# Antibody Fv design against NimR

The target was the HTH araC/xylS-type domain of the HTH-type transcriptional regulator NimR from Escherichia coli.

Target sequence: PKIRTMVEMMAKGPVEWGALGQWAGFFAMSERNLARLIVKETGLSFRQWRQQLQLIMALQGLVKGDTVQKVAHTLGYDSTTAFITMFKKGLGQTPGRYIAR

Starting Fv, with the heavy and light chains each numbered sequentially: VH: DVQLQESGPSLVKPSQTLSLTCSVTGDSDTDDGWSWIRKFPGNRLEYMGYVHDDGSARYNPSLKSRISITRDTSKNQYYLDLNSVTTEDTATYYCANGNGDYWGQGTLVTVSA VL: DIVLTQSPATLSVTPGNSVSLSCRASQSISLGLHWYQQKSHESPRLLIKYADILQSGIPSRFRGRGRGTRFRLSINSVETEDFGMYFCQQVFNNSHTFGGGTKLEIK

Co-folded model of the target and the binder:
Amino acid sequence: PKIRTMVEMMAKGPVEWGALGQWAGFFAMSERNLARLIVKETGLSFRQWRQQLQLIMALQGLVKGDTVQKVAHTLGYDSTTAFITMFKKGLGQTPGRYIAR
Amino acid sequence: DVQLQESGPSLVKPSQTLSLTCSVTGDSDTDDGWSWIRKFPGNRLEYMGYVHDDGSARYNPSLKSRISITRDTSKNQYYLDLNSVTTEDTATYYCANGNGDYWGQGTLVTVSA
Amino acid sequence: DIVLTQSPATLSVTPGNSVSLSCRASQSISLGLHWYQQKSHESPRLLIKYADILQSGIPSRFRGRGRGTRFRLSINSVETEDFGMYFCQQVFNNSHTFGGGTKLEIK
Repeated sequence: PKIRTMVEMMAKGPVEWGALGQWAGFFAMSERNLARLIVKETGLSFRQWRQQLQLIMALQGLVKGDTVQKVAHTLGYDSTTAFITMFKKGLGQTPGRYIAR
Repeated sequence: DVQLQESGPSLVKPSQTLSLTCSVTGDSDTDDGWSWIRKFPGNRLEYMGYVHDDGSARYNPSLKSRISITRDTSKNQYYLDLNSVTTEDTATYYCANGNGDYWGQGTLVTVSA
Repeated sequence: DIVLTQSPATLSVTPGNSVSLSCRASQSISLGLHWYQQKSHESPRLLIKYADILQSGIPSRFRGRGRGTRFRLSINSVETEDFGMYFCQQVFNNSHTFGGGTKLEIK
């Protein structure tokens, strides 16, 4: 339920919170307890889980035809360059090369 | 389900410390903080702060110099101490869980000489 | 600090009609807004968490929406048990500020 709520709120972008502490305060939980819940339910740290979710949402946006710039903005990246770097690190290709097929 | 009950004095003199207890039954053992909220005459609500199950607390900055919220895990009780009260602290005091799902019935505290 | 401004202060309505209550934040609080109802001589009752998540046991005629600085609570076809005070609360920062409330009363 809290993980689902986080996904729903992040999908409504742009993402205005990124730190575990802000989410913990949002749910009236300690950071330690929220971190444990995320690992228990996903097997990933908060940072790893958030990055994988961002990659999935980026792929969904690109497949729908959204521009790389729009996708970066929706995911809360200050610059398209920062988004491209994250995407290439996670998937081995730039977003532009991915959508060119 | 969780049930909460406030207890403490109904009358406190100015400059004293207001001390209230919240007793919790039917405990939820997941992730909630326990908070104190007050309602002033005129229907204005003020969030005072909360304490986590690990003992750490967060306070409304407007009260930070005067407030302490603590927990006794052996008694399943939570406490509010508000120092140096004035008549402006007259209010109905509520305890609640951190997410606001469960509230006590409230206790009126009057600060008067 | 973050100020929540609720309007109108009082709203008179005939049962059966629909209403919309406003809560504006002085700065963005993203989706961090809760709505409460408080009837005379009762404790507050949580209606909506995180702008639009209806709580268990709350009738579906209640709906929240909003993001950032502008939020609304809608009540479709107001019933007599709906009269009372409505408060918004931000949970974005540690002050967890409440708005000043809107009184919903019978016209």

None of these binders was made or tested, and every structure and binding effect described here is a computed prediction.

## CDR-H1, CDR-H2 and CDR-L1

Benchmarked against the starting design, which served as the first reference, the variant with heavy D31N and heavy D54I ranked lower for predicted binding. Heavy D31 had rested against target M29, while heavy D54 only grazed target S30. The variant could not be placed on the target with confidence, so its contacts were unknown. Both mutations removed a negative charge, but neither could be blamed individually.

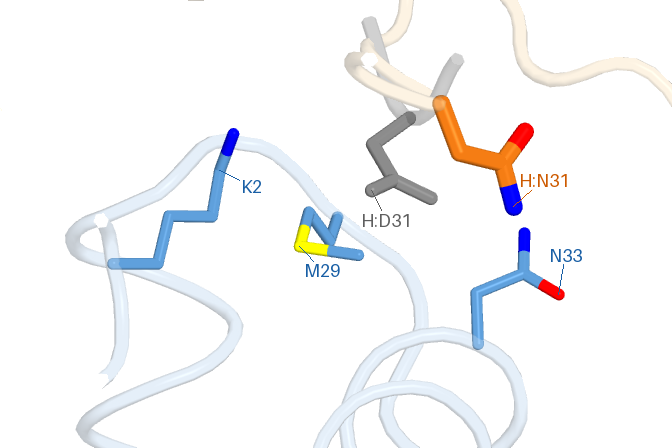
Heavy D31N beside target K2, M29 and N33, with the old side chain in gray, the new one in orange and the target residues in blue. Only one of the repeated predictions is pictured each time, with dashes for its possible hydrogen bonds; the text follows the consensus of the predictions, so the two can differ.

The predicted effect of light G32L was weaker binding. The glycine had made only glancing contact with target W17 and F26, and no reliable pose emerged for the leucine variant. A bulky side chain may have been hard to fit beside those aromatic rings, and the reference kept its glycine.

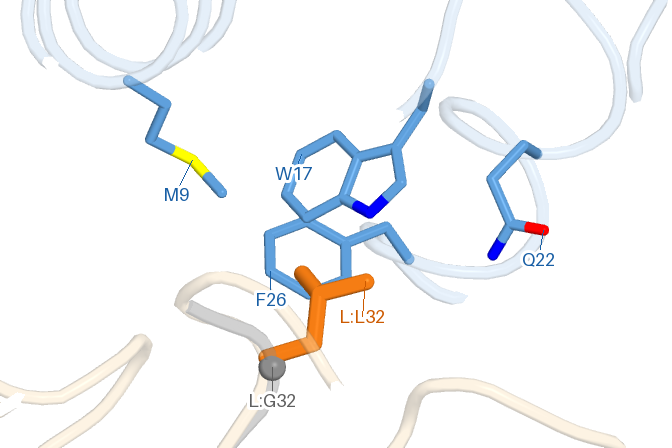
Light G32L, laid onto the earlier design's pose, with target M9, W17, Q22 and F26.

The sequence containing light S28G was predicted to bind about as tightly as the reference. Neither residue made a lasting contact with the target, which probably explained the tolerance. Light R67, in the framework, exchanged a hydrogen bond to the backbone of target P14 for a salt bridge with target E16. The mutation was not kept.

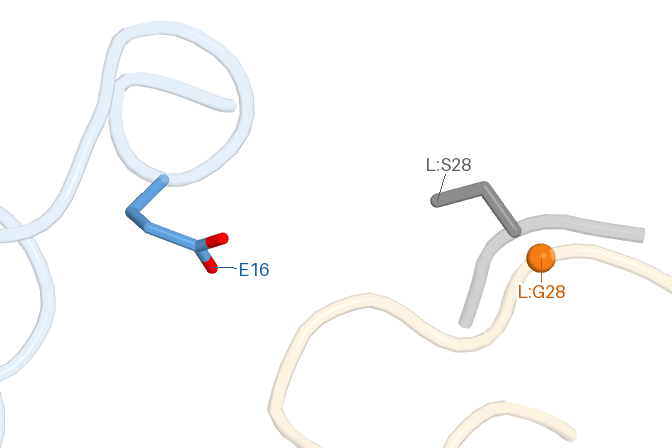
Light S28G shown with target E16.

In this binder, heavy H52L boosted predicted binding. The leucine lay against target M29 and S30, as the histidine had, and an aliphatic side chain may have suited the methionine better than a polar ring did. Elsewhere, light S30 lost contact with target W17, light V91 with target F26, and light R67 with the backbone of target P14, so the contacts alone did not explain the gain. This variant became the reference.

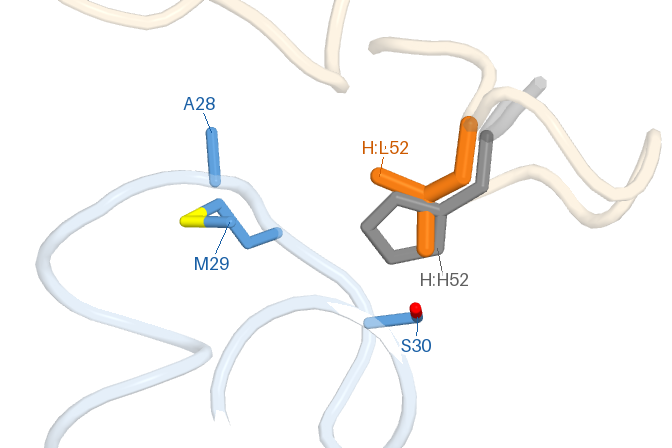
Heavy H52L with target A28, M29 and S30.

## The loops facing target F26 and A28

Against the new reference, the light Y50W variant ranked lower for predicted binding. This CDR-L2 tyrosine had nestled among target T5, M9, F26 and F27 and formed a hydrogen bond to the backbone of target F26. The tryptophan variant had no dependable placement. Its larger ring, which lacks the hydroxyl, probably could not reproduce that combination of fit and bonding.

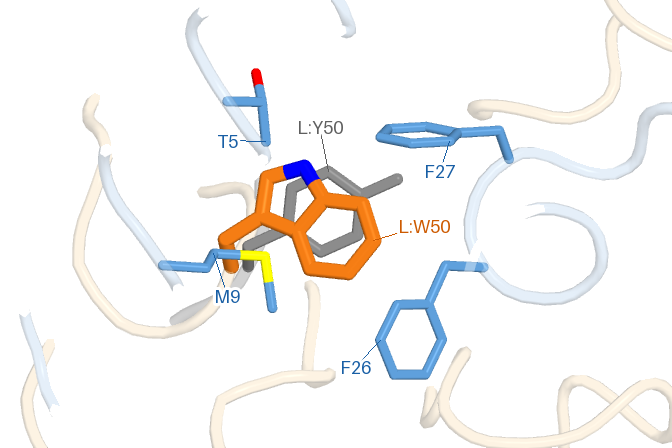
Light Y50W with target T5, M9, F26 and F27.

The expected effect of heavy G33D was much weaker binding. The backbone of this CDR-H1 glycine had been hydrogen-bonded directly to the backbone of target A28, whereas the variant's position on the target was uncertain. Main chains that approach so closely plausibly leave little room for a side chain, especially a charged one that needs water around it.

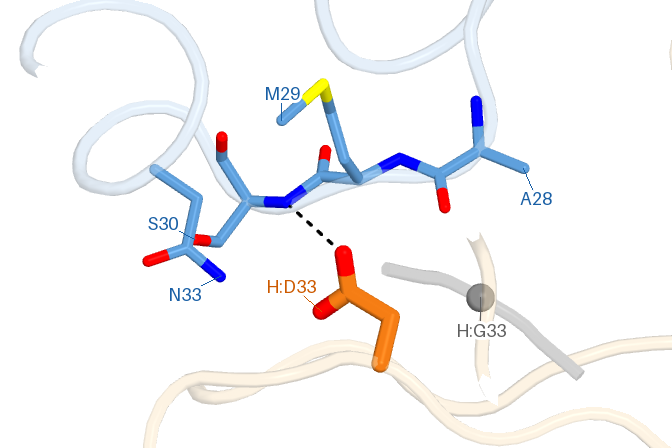
Heavy G33D with target A28, M29, S30 and N33.

## CDR-L3 and the surrounding loops

The sequence containing heavy D31E and light F92I was predicted to bind far more loosely. Heavy D31 had no persistent contact in this reference, while light F92 leaned on target F26 and used its backbone to hydrogen-bond with target Q22. No trustworthy pose was found for the variant. Loss of the aromatic ring was a plausible cause, but the two mutations were not separated.

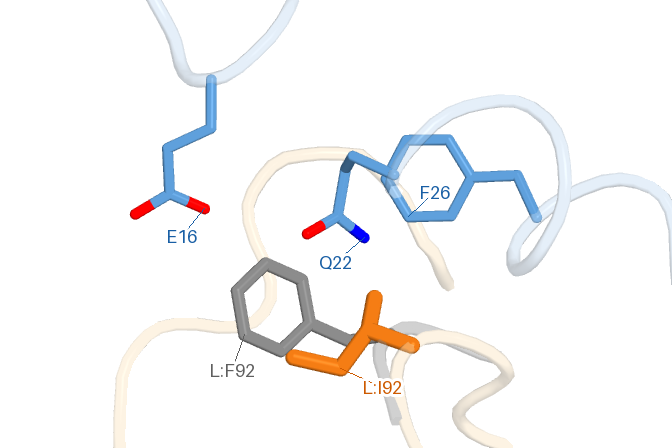
Light F92I, laid onto the earlier design's pose, with target E16, Q22 and F26.

Together, light I53M and light F92Y boosted modelled binding. In CDR-L2, light I53 had only brushed target T5, E8 and K12, whereas the longer, more flexible methionine settled against target T5 and E8. Light Y92 preserved both the backbone hydrogen bond to target Q22 and the packing against target F26. The visible change was at the methionine, but either mutation could have contributed. Both were carried into the new reference.

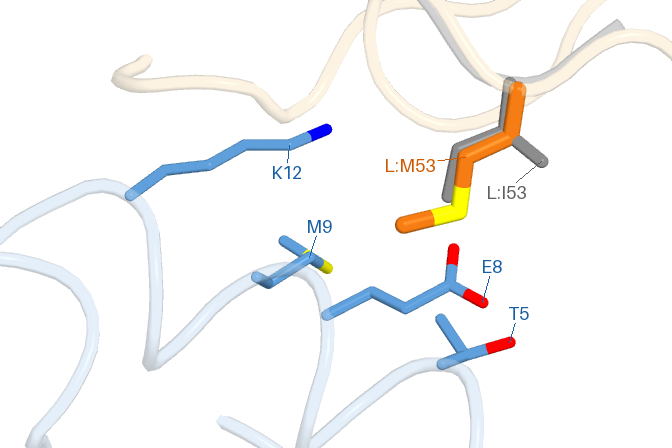
Light I53M with target T5, E8, M9 and K12.

Benchmarked against that reference, the light H96R variant ranked far higher for predicted binding. The histidine had scarcely reached target G25 and A28, but the arginine formed a hydrogen bond to the backbone of target G25. The heavy chain gained contacts too: heavy D53 hydrogen-bonded to target S30 and pressed against target N33, and heavy N99 bonded to the backbone of target F27. Arginine's reach and its ability to donate hydrogen bonds to a carbonyl may have seated both chains better. This variant became the reference.

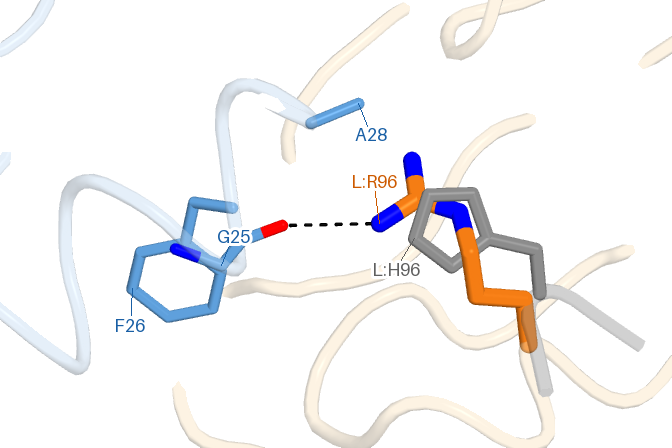
Light H96R with target G25, F26 and A28.

The modelled effect of light G32A with light Y92R was weaker binding. The alanine packed against target F26, which the glycine had only skimmed. However, light R92 kept just a faint touch on target Q22 and F26, where the tyrosine had packed against both and made a backbone hydrogen bond to the glutamine. Light L31 also lost contact with target M9. These losses seemed to outweigh anything the alanine added, although neither mutation was tried alone.

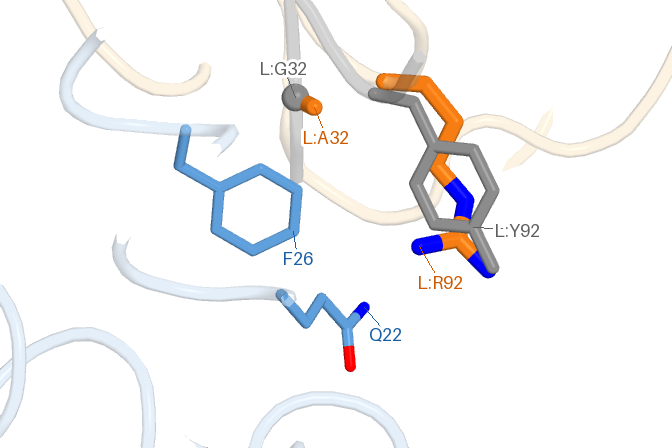
Light Y92R and light G32A with target Q22 and F26.

## CDR-L2, CDR-L3 and CDR-H2

The sequence containing light Y50T was computed to bind much more loosely. Threonine retained contact with target M9 but gave up target T5, F26 and F27, along with the hydrogen bond to the target backbone. Heavy D53 also let go of target S30 and N33, and heavy N99 lost its bond to target F27. A hydroxyl on a short side chain apparently could not stand in for tyrosine, whose ring may have helped position the whole Fv.

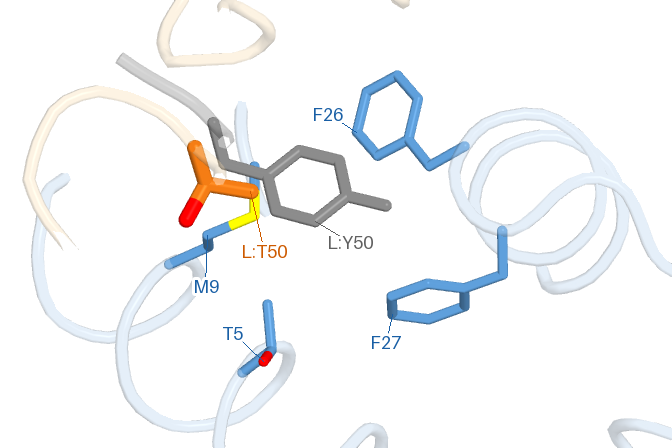
Light Y50T with target T5, M9, F26 and F27.

In this binder, light Y50V with light R96I sharply reduced predicted binding. Valine still touched target T5, M9 and F26, but it missed target F27 and lacked the tyrosine's hydrogen bond. Isoleucine made no stable contact where arginine had bonded to target G25. The Fv shifted: heavy D32 left its salt bridge with target K2 for target M29, S30 and N33, while heavy Y50 lost target A28 and heavy D53 lost its bond to target S30. The nonpolar replacements probably suffered from being unable to bond to the target backbone, though their separate costs were unknown.

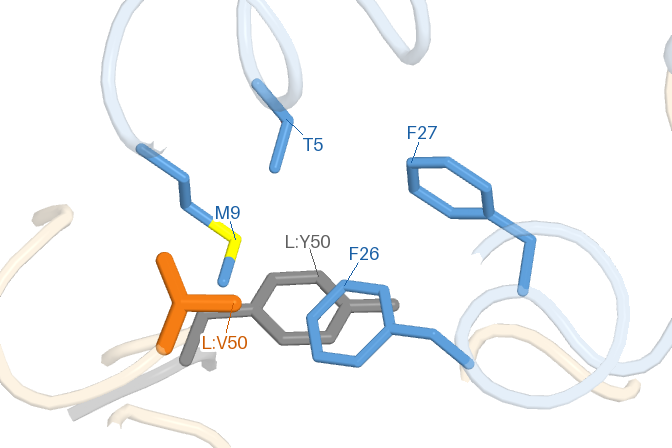
Light Y50V with target T5, M9, F26 and F27.

Compared with the reference, the variant carrying heavy D53Y and light Y92R ranked lower for predicted binding. Heavy Y53 lost the aspartate's hydrogen bond to target S30 and hardly met target N33. Light R92 lay against target F26 but no longer engaged target Q22. Heavy D32 again traded target K2 for contacts with target M29 and S30. Both variants with light R92 thus lost the bond to target Q22, which suggested a preference for an aromatic residue there, although each carried another mutation.

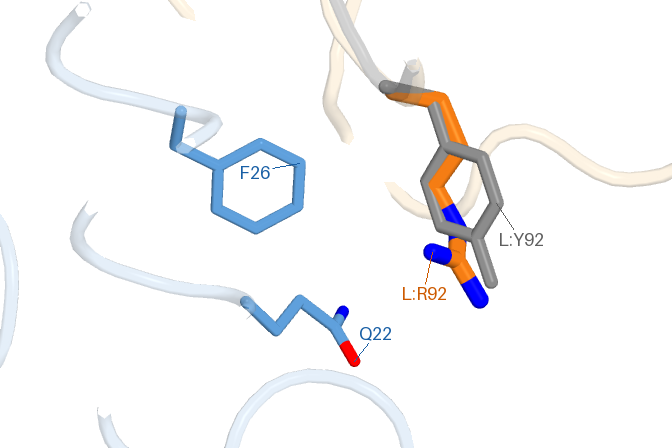
Light Y92R with target Q22 and F26.

## The light chain around target M9

The expected effect of light L31I was much weaker binding. In CDR-L1, leucine had spanned target M9, K12 and E16, whereas isoleucine reached only the methionine. Light R67 also lost its salt bridge with target E16. Because the two side chains have the same size and similar hydrophobicity, the cost probably came from shape, with isoleucine branching closer to the backbone.

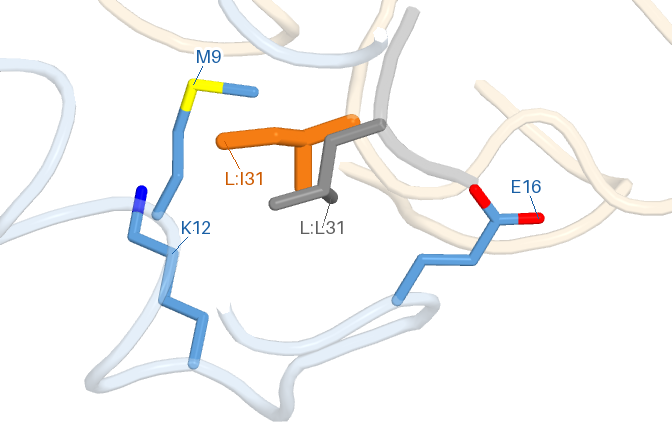
Light L31I with target M9, K12 and E16.

The sequence containing light L31K was predicted to bind far more loosely. Lysine stayed against target M9 and formed a salt bridge with target E8, but it gave up the leucine's packing against target K12 and E16. Light R67 lost its hydrogen bond to the backbone of target K12. The new charge pair apparently could not make up for the leucine's fit, and both replacements at this position disturbed the framework arginine.

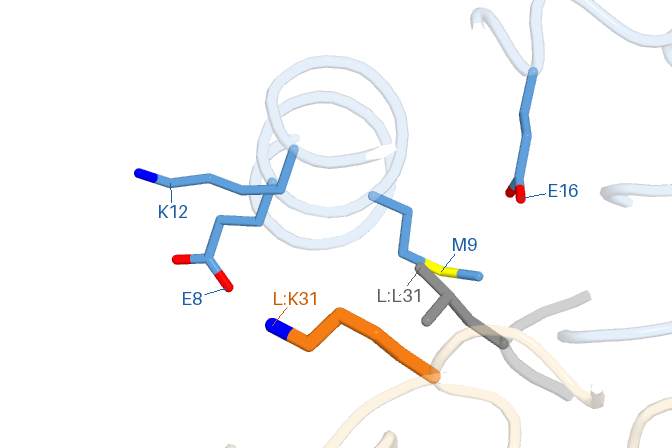
Light L31K with target E8, M9, K12 and E16.

In combination, light G32L and light Y50L greatly reduced modelled binding. Light L32 met target W17, whereas the glycine had lightly touched target F26. Light L50 held on to target M9 and F26 but lost target T5, F27 and the hydrogen bond. The Fv moved, bringing heavy T30 to target K2 and heavy D32 to target M29 and S30, while the heavy D32 salt bridge and the heavy D53 contacts disappeared. Mutations at each of these light positions had fared poorly alone, so both may have contributed.

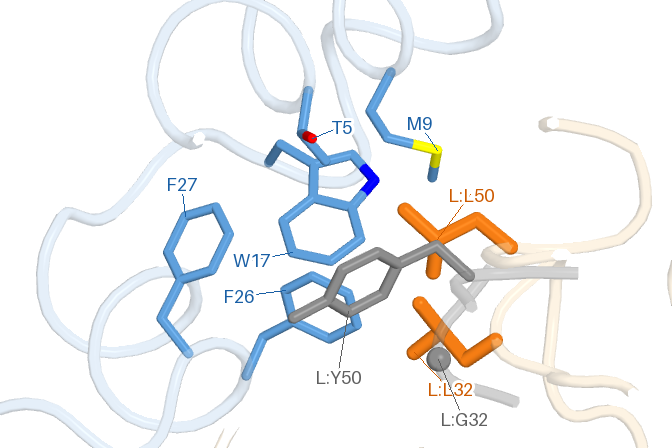
Light Y50L and light G32L with target T5, M9, W17, F26 and F27.

## The heavy chain around target A28

Benchmarked against the reference, the heavy Y50V variant ranked about equally for predicted binding. This CDR-H2 tyrosine had rested on target A28, and valine made no consistent contact. Heavy L52 picked up the packing against target A28, and heavy R58 gained a hydrogen bond to the backbone of target M29. Those neighbours may have compensated for the missing ring. The reference kept the tyrosine.

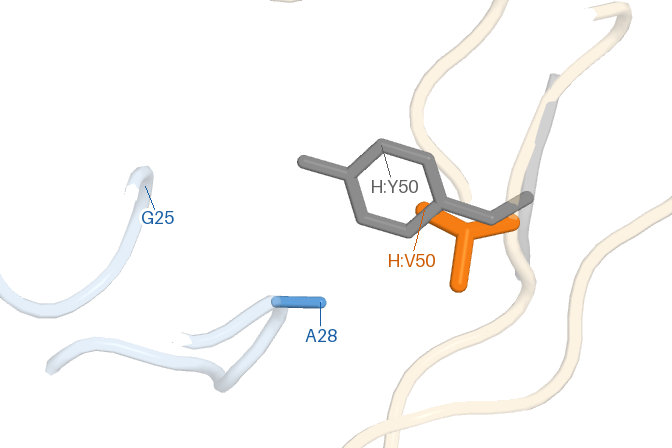
Heavy Y50V with target G25 and A28.

The predicted effect of heavy D32Q with light G32K was much weaker binding. Neutral glutamine lost the aspartate's salt bridge with target K2 and only grazed target A28 and M29. The lysine packed against target M9 and F26, where glycine had made little contact. Heavy L52 gained packing against target A28 and light V91 against target F26, but hydrogen bonds were lost from heavy N99 to target F27, light Y50 to target F26 and light Y92 to target Q22. Extra packing seemed a poor exchange for these polar contacts, although the effects of the two mutations could not be separated.

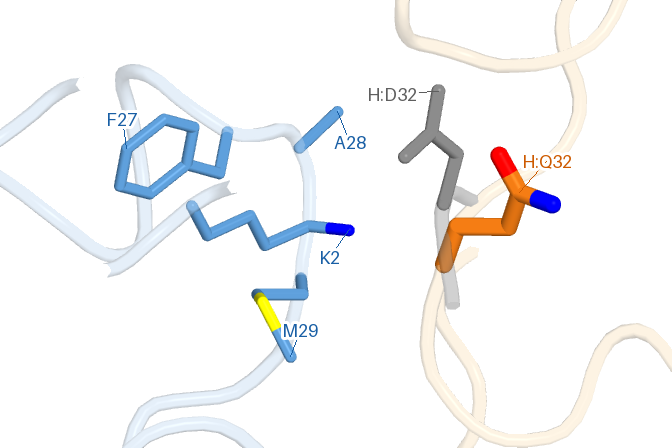
Heavy D32Q with target K2, F27, A28 and M29.

## The whole interface

The best design overall carried heavy H52L with light I53M, F92Y and H96R. It ranked far above the starting design for predicted binding, and its interface was modelled with moderate confidence.

Final Fv: VH: DVQLQESGPSLVKPSQTLSLTCSVTGDSDTDDGWSWIRKFPGNRLEYMGYVLDDGSARYNPSLKSRISITRDTSKNQYYLDLNSVTTEDTATYYCANGNGDYWGQGTLVTVSA VL: DIVLTQSPATLSVTPGNSVSLSCRASQSISLGLHWYQQKSHESPRLLIKYADMLQSGIPSRFRGRGRGTRFRLSINSVETEDFGMYFCQQVYNNSRTFGGGTKLEIK

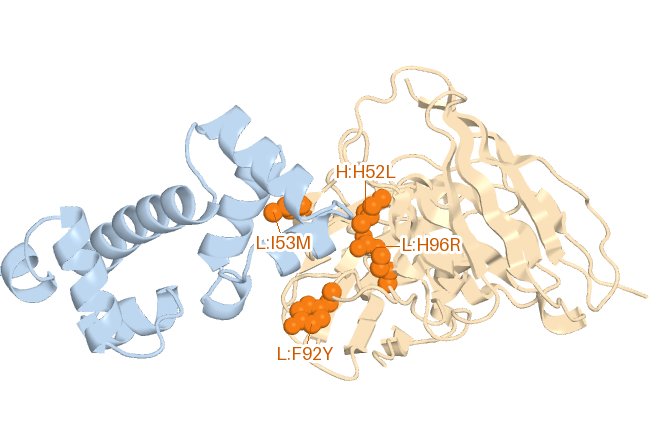
The whole final complex, with the target in pale blue, the binder in pale orange and the side chains that differ from the start as orange spheres.

The predictions favored a binder that hydrogen-bonded to the target backbone from G25 to A28, through light R96, light Y50, heavy N99 and the main chain of heavy G33. The clearest preferences there were for arginine's long donor side chain at light 96, tyrosine's ring and hydroxyl at light 50, and glycine over aspartate at heavy 33.

Around that core, they favored leucine at light 31 against target M9, K12 and E16, and leucine at heavy 52 against target M29. Paired mutations gave less direct support for methionine at light 53, an aromatic ring at light 92, and aspartates at heavy 32 and 53, facing target K2 and S30 respectively. Light D52 and R67 formed salt bridges with target K12 and E16, but were never varied. Light 28 and heavy 50 each tolerated the smaller residue tried.

The predictions disfavored replacing light Y50 or L31, even with similar residues, and adding bulk at heavy G33 or light G32. New packing or a new salt bridge did not rescue variants that gave up the core hydrogen bonds or the fit of light L31.